Substitutions in a minibinder against a DUF2110 family protein

The target was an archaeal DUF2110 family protein, possibly a single domain of it.

Target sequence: MENVYYFEEKERKDVIKILESEQDDFFKRMGFTVRESDLLGSVRKGYFLYLKANSEELDRAEKKLEGLALKKLMGEEKKIISAAFAREEENAACGMGMIFG

Starting binder sequence: SDEVFRKLDEAQNAEELFDVMYVVLSLYQKLRHQMSREAREVFREMKDLLEAVEEGADWREVRRRFRAALEEFIRLMNQ

The two are predicted to dock like this:
Amino acid sequence: MENVYYFEEKERKDVIKILESEQDDFFKRMGFTVRESDLLGSVRKGYFLYLKANSEELDRAEKKLEGLALKKLMGEEKKIISAAFAREEENAACGMGMIFG
Amino acid sequence: SDEVFRKLDEAQNAEELFDVMYVVLSLYQKLRHQMSREAREVFREMKDLLEAVEEGADWREVRRRFRAALEEFIRLMNQ
């Protein structure tokens, strides 16, 4: 299961503080990936947070992120950005069928 | 080309429209280094429209404006 979140540069310090907390190692143990949007070819300016885990862990992660100004990705945006993260981990099996023209 | 405009017209709500707009924008974002100054200005307007529909603007009005901007953008990219 995958959740992807977007956040702006102004939120980066607060997001990283939660993800790399010395008092709570939840995200360090679960694993996470953060990438600048330009490196993923996204139209948004800022960063994406990528989480891959079972549904219970993802729900717990989302609860811990509740106080932050994150936007949870849905629909085609989630599919496109998730594929970009997966491509970095493995061979690119991206959704090329979504290309127009 | 014509498929993009057809998919824009087929959208039945803000969420479907956002998805089509996002796909179009993400494809052209890969060509950002080839955009003239005028093309970049139109592309920025298109991105502003994506944000507007996400924030609850009238999606039929957003579609109309996005369609017009996309036509102009393609013209500029083909100069």

All structures and binding effects here were computed, and only experiments could confirm them.

The first variant combined Lys47→Val and Glu55→Asp on the binder's third helix. Lys47 had rested against the target's Val43, while Glu55 had no consistent partner. Predicted binding was weaker, so the starting design remained the running best. The variant could not be placed reliably on the target. Valine may have been too short to reach Val43, but the two substitutions were never separated.

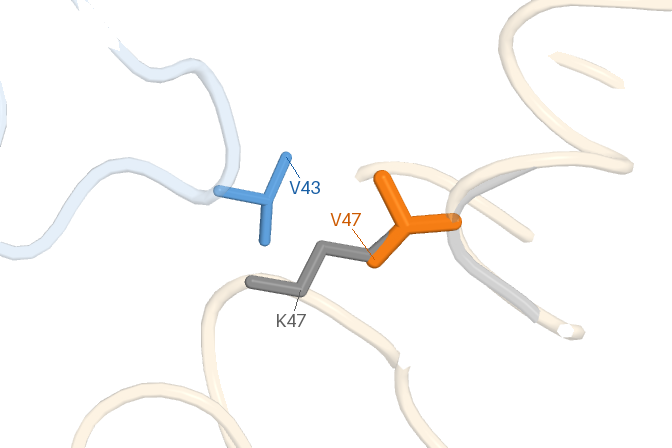
Lys47→Val near target Val43, with the old side chain in gray, the new one in orange and the target in blue. The close-ups each come from a single predicted structure, whose polar contacts are dashed; a bond that most other predictions lack is treated as absent in the text.

Asp19→Ser altered a second-helix residue that lay against the target's Glu76 and hydrogen-bonded to its backbone. Predicted affinity decreased, and aspartate stayed. No dependable complex emerged, though a short, neutral hydroxyl would plausibly be a poor substitute for a carboxylate accepting a backbone hydrogen bond.

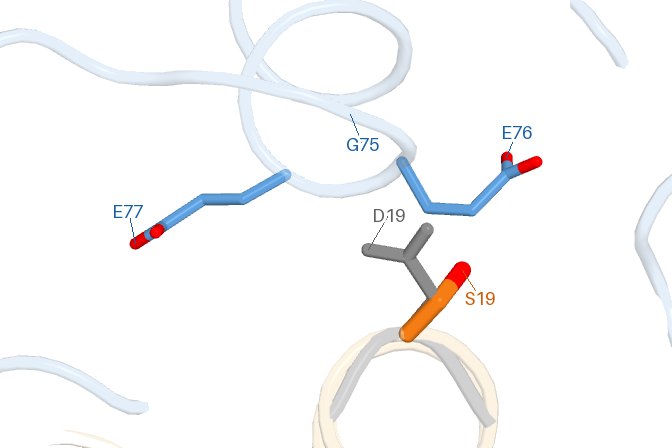
Asp19→Ser beside target Gly75, Glu76 and Glu77.

Further along that helix, Gln29→Asn shortened a side chain that touched the target's Val43. The substitution was predicted to be tolerated, with little change either way, and was not carried forward. Asn29 kept the Val43 contact and hydrogen-bonded to the target backbone at Gly41 and Ser42. Those bonds may only have repaid the cost of stripping water from the polar groups.

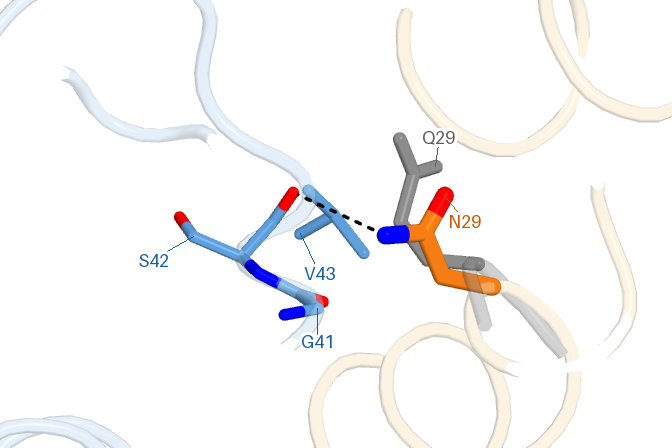
Gln29→Asn with target Gly41, Ser42 and Val43.

Asp19→Lys was next paired with Tyr22→Asn. Asp19 had held the target's Glu76 backbone, and Tyr22 had hydrogen-bonded to target Ser42 while nestling among Val43, Glu77 and Ile80. The modelled interaction became far weaker, and neither substitution was kept. The binding geometry was uncertain, but reversing a charge and removing a large ring probably disturbed two neighboring attachment points.

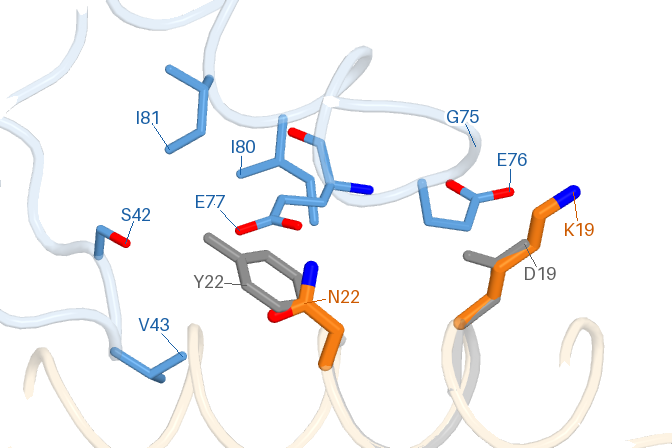
Asp19→Lys and Tyr22→Asn amid target residues including Ser42, Val43, Glu76, Glu77 and Ile80.

Asp19→Lys was then made alone, again replacing the partner of the target's Glu76 backbone. It was predicted to be harmful, though less so than the pair, and the starting design stood. There was no trustworthy arrangement to inspect. Lysine might seem suited to the target's Glu76 and Glu77, but its ammonium group cannot accept a hydrogen bond, which may have mattered more than charge.

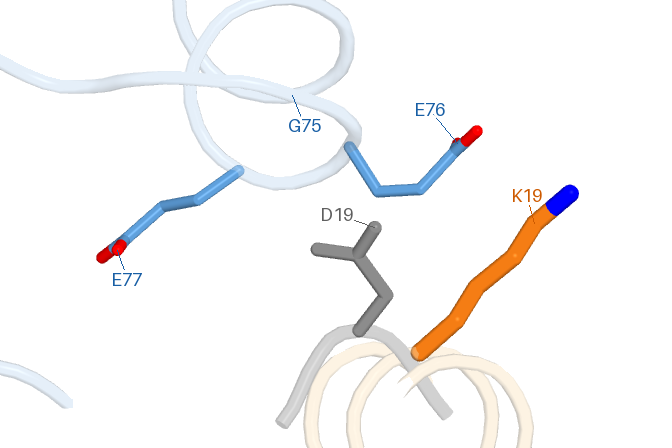
Asp19→Lys next to target Gly75, Glu76 and Glu77.

Glu51→Phe put an aromatic ring at a third-helix position that had made no lasting contact with the target. Predicted affinity increased, and this variant became the running best. Phe51 lay against the target's Arg44, while binder Leu25 lost its close contact with target Val43. A phenyl ring can cover arginine's aliphatic stem or flat guanidinium group, and that added packing probably accounted for the gain.

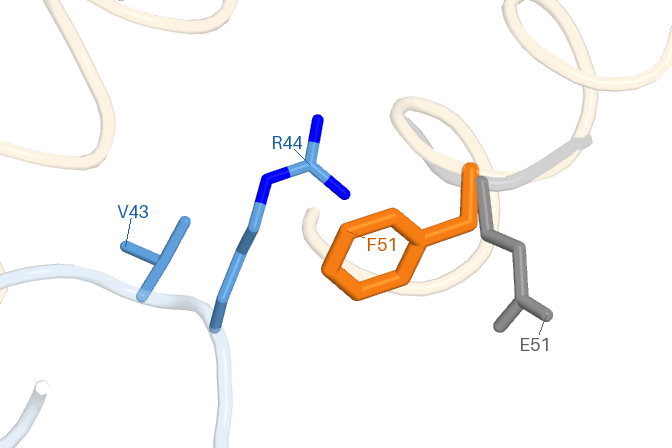
Glu51→Phe with target Val43 and Arg44.

With Phe51 in place, Gln29→Arg replaced the glutamine touching target Val43 with a longer, positive side chain. Predicted binding was much weaker, and the variant was dropped. Yet Arg29 formed a salt bridge with the target's Asp38, hydrogen-bonded to its Ser42 backbone and ran along Gly41, Ser42 and Val43. Binder Arg32 also paired with Asp38. These favorable-looking contacts did not explain the result.

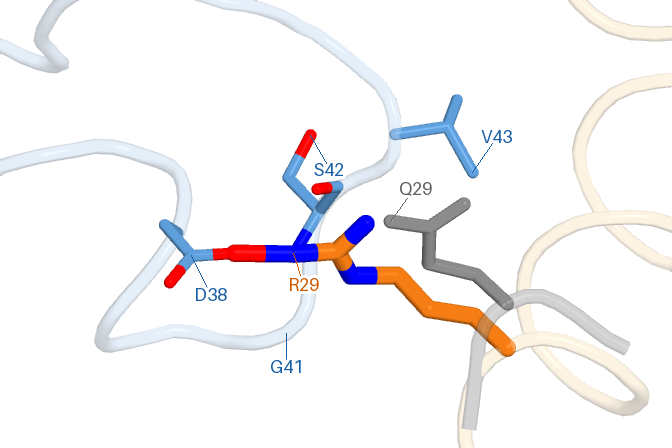
Gln29→Arg alongside target Asp38, Gly41, Ser42 and Val43.

Leu25→Lys introduced a charge where the binder's leucine now only grazed target Val43. This was predicted to be severely damaging, so leucine was retained. The variant had no well-defined position on the target. Even a marginal contact can lie in a sheltered spot, and lysine may have been costly to bury beside the hydrophobic valine.

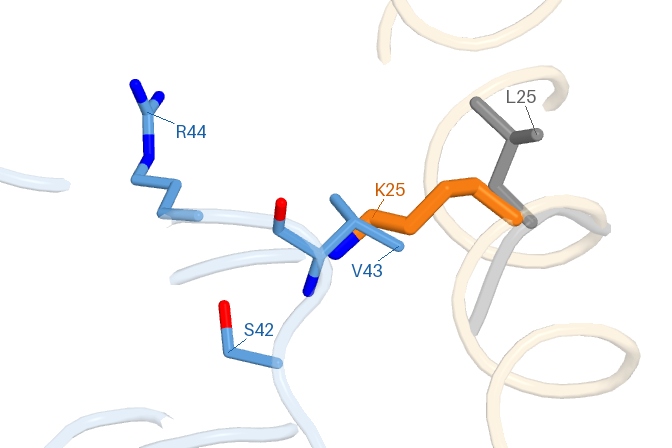
Leu25→Lys near target Ser42, Val43 and Arg44.

Asp19→Tyr returned to the aspartate, which in the running best touched target Gly75 and Glu76 and still bonded to the latter's backbone. Predicted affinity decreased sharply, leaving the running best unchanged. Without a reliable complex the cause was uncertain, but the bulky ring probably fitted poorly so near the target's main chain and could not reproduce the carboxylate's bond.

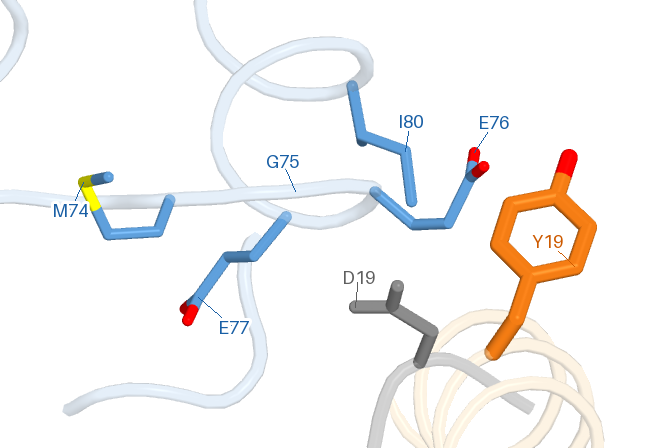
Asp19→Tyr with target Met74, Gly75, Glu76, Glu77 and Ile80.

Another variant joined Tyr22→Asn to Leu27→Asn. Tyr22 had spanned the target's Ser42, Val43, Glu77 and Ile80, whereas Leu27 had no regular contact. The modelled interaction got weaker, and both were set aside. Asn22 reached only Glu77, Asn27 stayed unengaged, and binder Ser26 picked up target Ile80. Losing the tyrosine's ring and hydroxyl seemed the likelier cause, although neither substitution was tested alone.

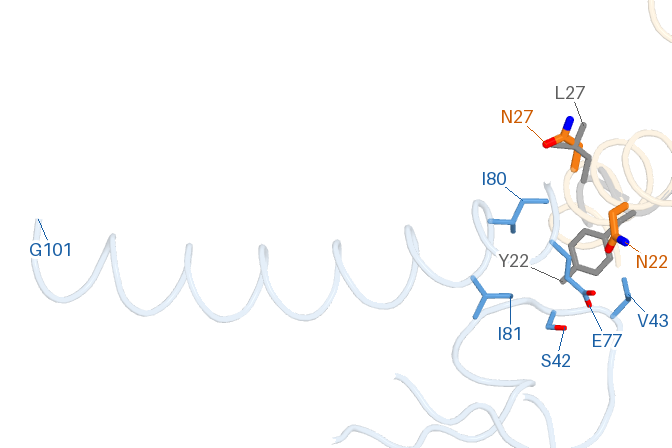
Tyr22→Asn and Leu27→Asn with target residues including Ser42, Val43, Glu77 and Ile80.

Val23→Met lengthened a second-helix side chain that sat against the target's Glu76. Predicted binding was weaker, and valine stayed. Met23 merely brushed target Ile80, and binder Gln29 lost its contact with target Val43. The longer, more flexible residue may have given up a compact fit and nudged the helix.

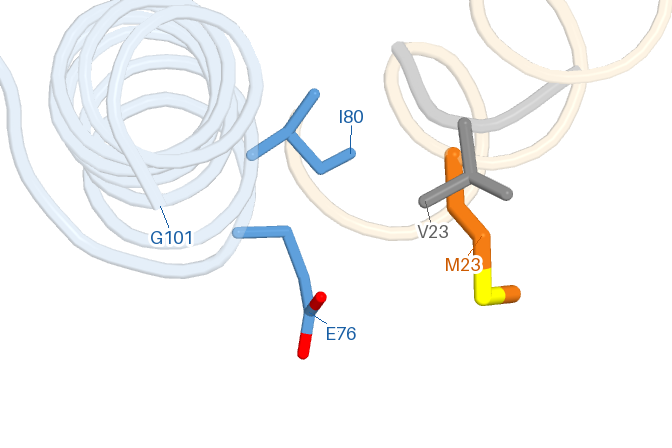
Val23→Met with target Glu76, Ile80 and Gly101.

Val4→Tyr and Gln29→Arg were then made together. Val4, on the first helix, had no persistent target contact, and Gln29 leaned on target Val43. The pair was predicted to be advantageous and joined Phe51 in the running best. Arg29 made a salt bridge with the target's Asp38, hydrogen-bonded to the backbones of Asp38 and Ser42, and touched Gly41 and Val43. Since Arg29 alone had fared badly on the same background, Tyr4 made the difference between those variants, yet it formed no stable contact with the target. An indirect effect on the helical bundle was possible, but the contacts offered no explanation, and Tyr4 was never tried by itself.

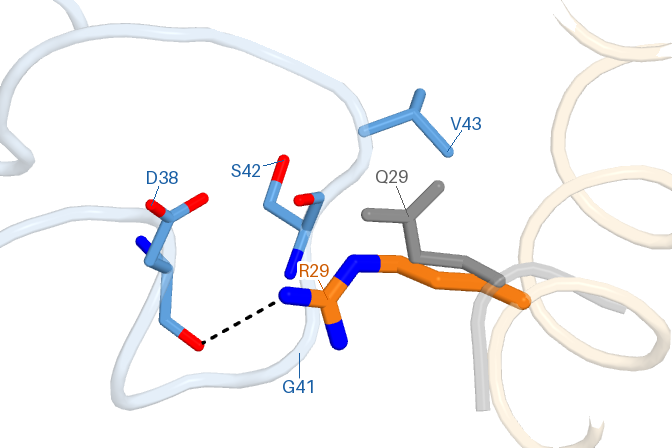
Gln29→Arg in the paired variant, with target Asp38, Gly41, Ser42 and Val43.

Leu27→Asp placed a negative charge at a second-helix position with no steady partner on the target. The modelled interaction got stronger, and Asp27 entered the running best. It engaged the target no more than leucine had, so any benefit was presumably indirect, and its source remained unclear.

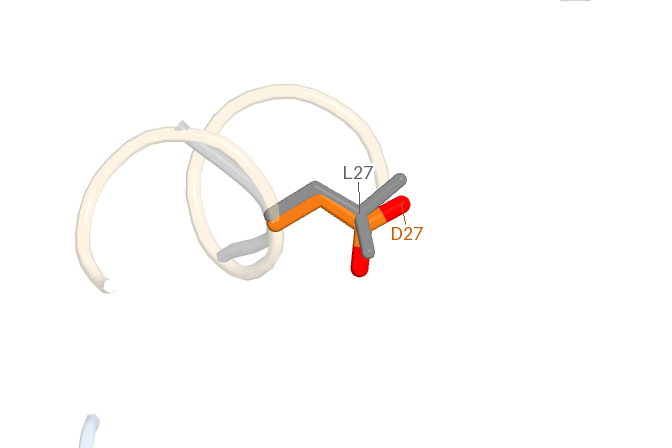
Leu27→Asp, with no target residue near enough to be drawn.

Phe18→Trp came together with Asp19→Gly. Phe18 had rested on the target's Glu77, beside Asp19's contacts with target Gly75 and Glu76. Predicted affinity fell steeply, and the pair was discarded. No convincing binding mode was found. Glycine removes the carboxylate and tends to loosen helices, while tryptophan may have crowded the site, but their shares of the loss could not be separated.

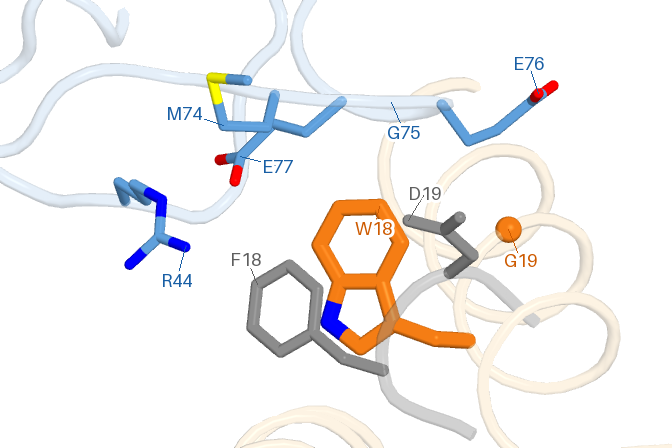
Phe18→Trp and Asp19→Gly near target Arg44, Met74, Gly75, Glu76 and Glu77.

Arg29→Ser trimmed the arginine that, in the running best, bonded to the target backbone at Asp38 and Ser42 and lay across Gly41 and Val43. It was predicted to be harmful, so arginine remained. Ser29 made only glancing contact with Gly41 and was probably too short to reach the rest.

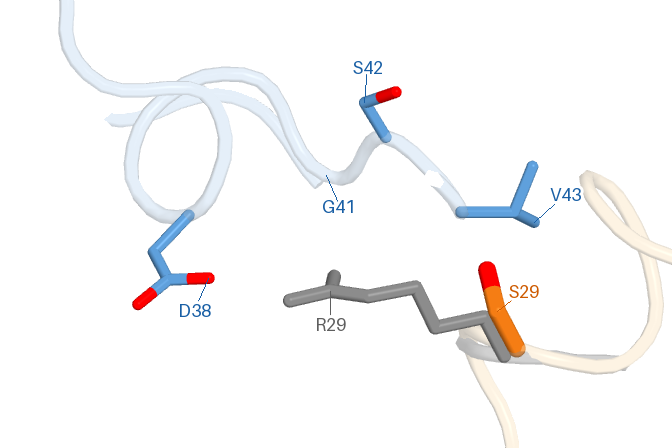
Arg29→Ser with target Asp38, Gly41, Ser42 and Val43.

Asp19→Leu exchanged the residue facing target Gly75 and Glu76 for a nonpolar one of similar shape. Predicted binding was far weaker, and the running best was kept. The variant could not be positioned with confidence. As with the other replacements here, loss of the carboxylate's backbone hydrogen bond was the simplest explanation.

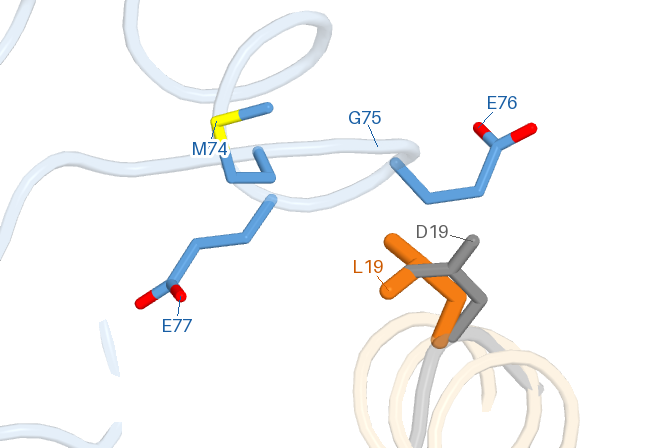
Asp19→Leu beside target Met74, Gly75, Glu76 and Glu77.

The best design overall carried Val4→Tyr, Leu27→Asp, Gln29→Arg and Glu51→Phe. Its predicted binding was far stronger than that of the starting design, and its interface was modelled with confidence.

Final binder sequence: SDEYFRKLDEAQNAEELFDVMYVVLSDYRKLRHQMSREAREVFREMKDLLFAVEEGADWREVRRRFRAALEEFIRLMNQ

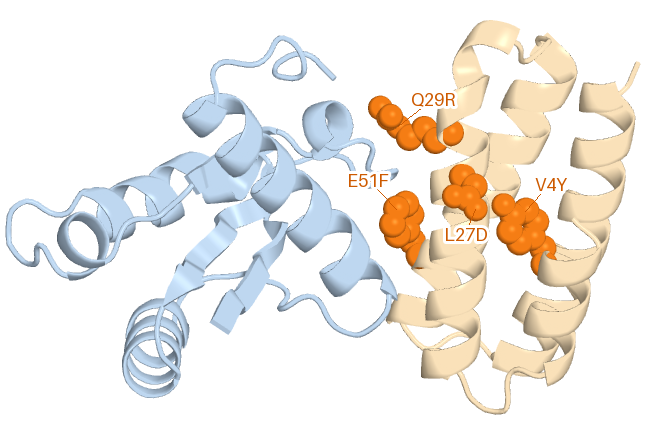
The final complex, with the target in pale blue, the binder in pale orange and the side chains that differ from the start as orange spheres.

The predictions favored a binder whose second helix bridged the target's Gly41–Arg44 loop and the helix bearing Glu76, Glu77 and Ile80. The clearest preference was for aspartate at binder position 19, bonded to the target's Glu76 backbone despite the acidic surroundings. Binder Tyr22 appeared to link both regions through its ring and hydroxyl, flanked by aromatic Phe18 and compact Val23. At position 29, arginine reached the target backbone and outperformed serine, but it was favored only in designs that also carried Tyr4.

On the binder's third helix, the predictions favored phenylalanine at position 51, which in the final model covered target Val43 and Arg44. Binder Phe43 and Lys47 also touched target Val43, and binder Glu54 formed salt bridges with target Arg44 and Lys71 while lying near the like-charged Glu77, though none of those three binder positions was varied alone. Outside the direct contacts, aspartate was preferred to leucine at position 27. The predictions argued against replacing Asp19, putting lysine at 25 or methionine at 23, and probably against shrinking Tyr22. Extra hydrogen bonds or salt bridges did not by themselves ensure stronger predicted binding.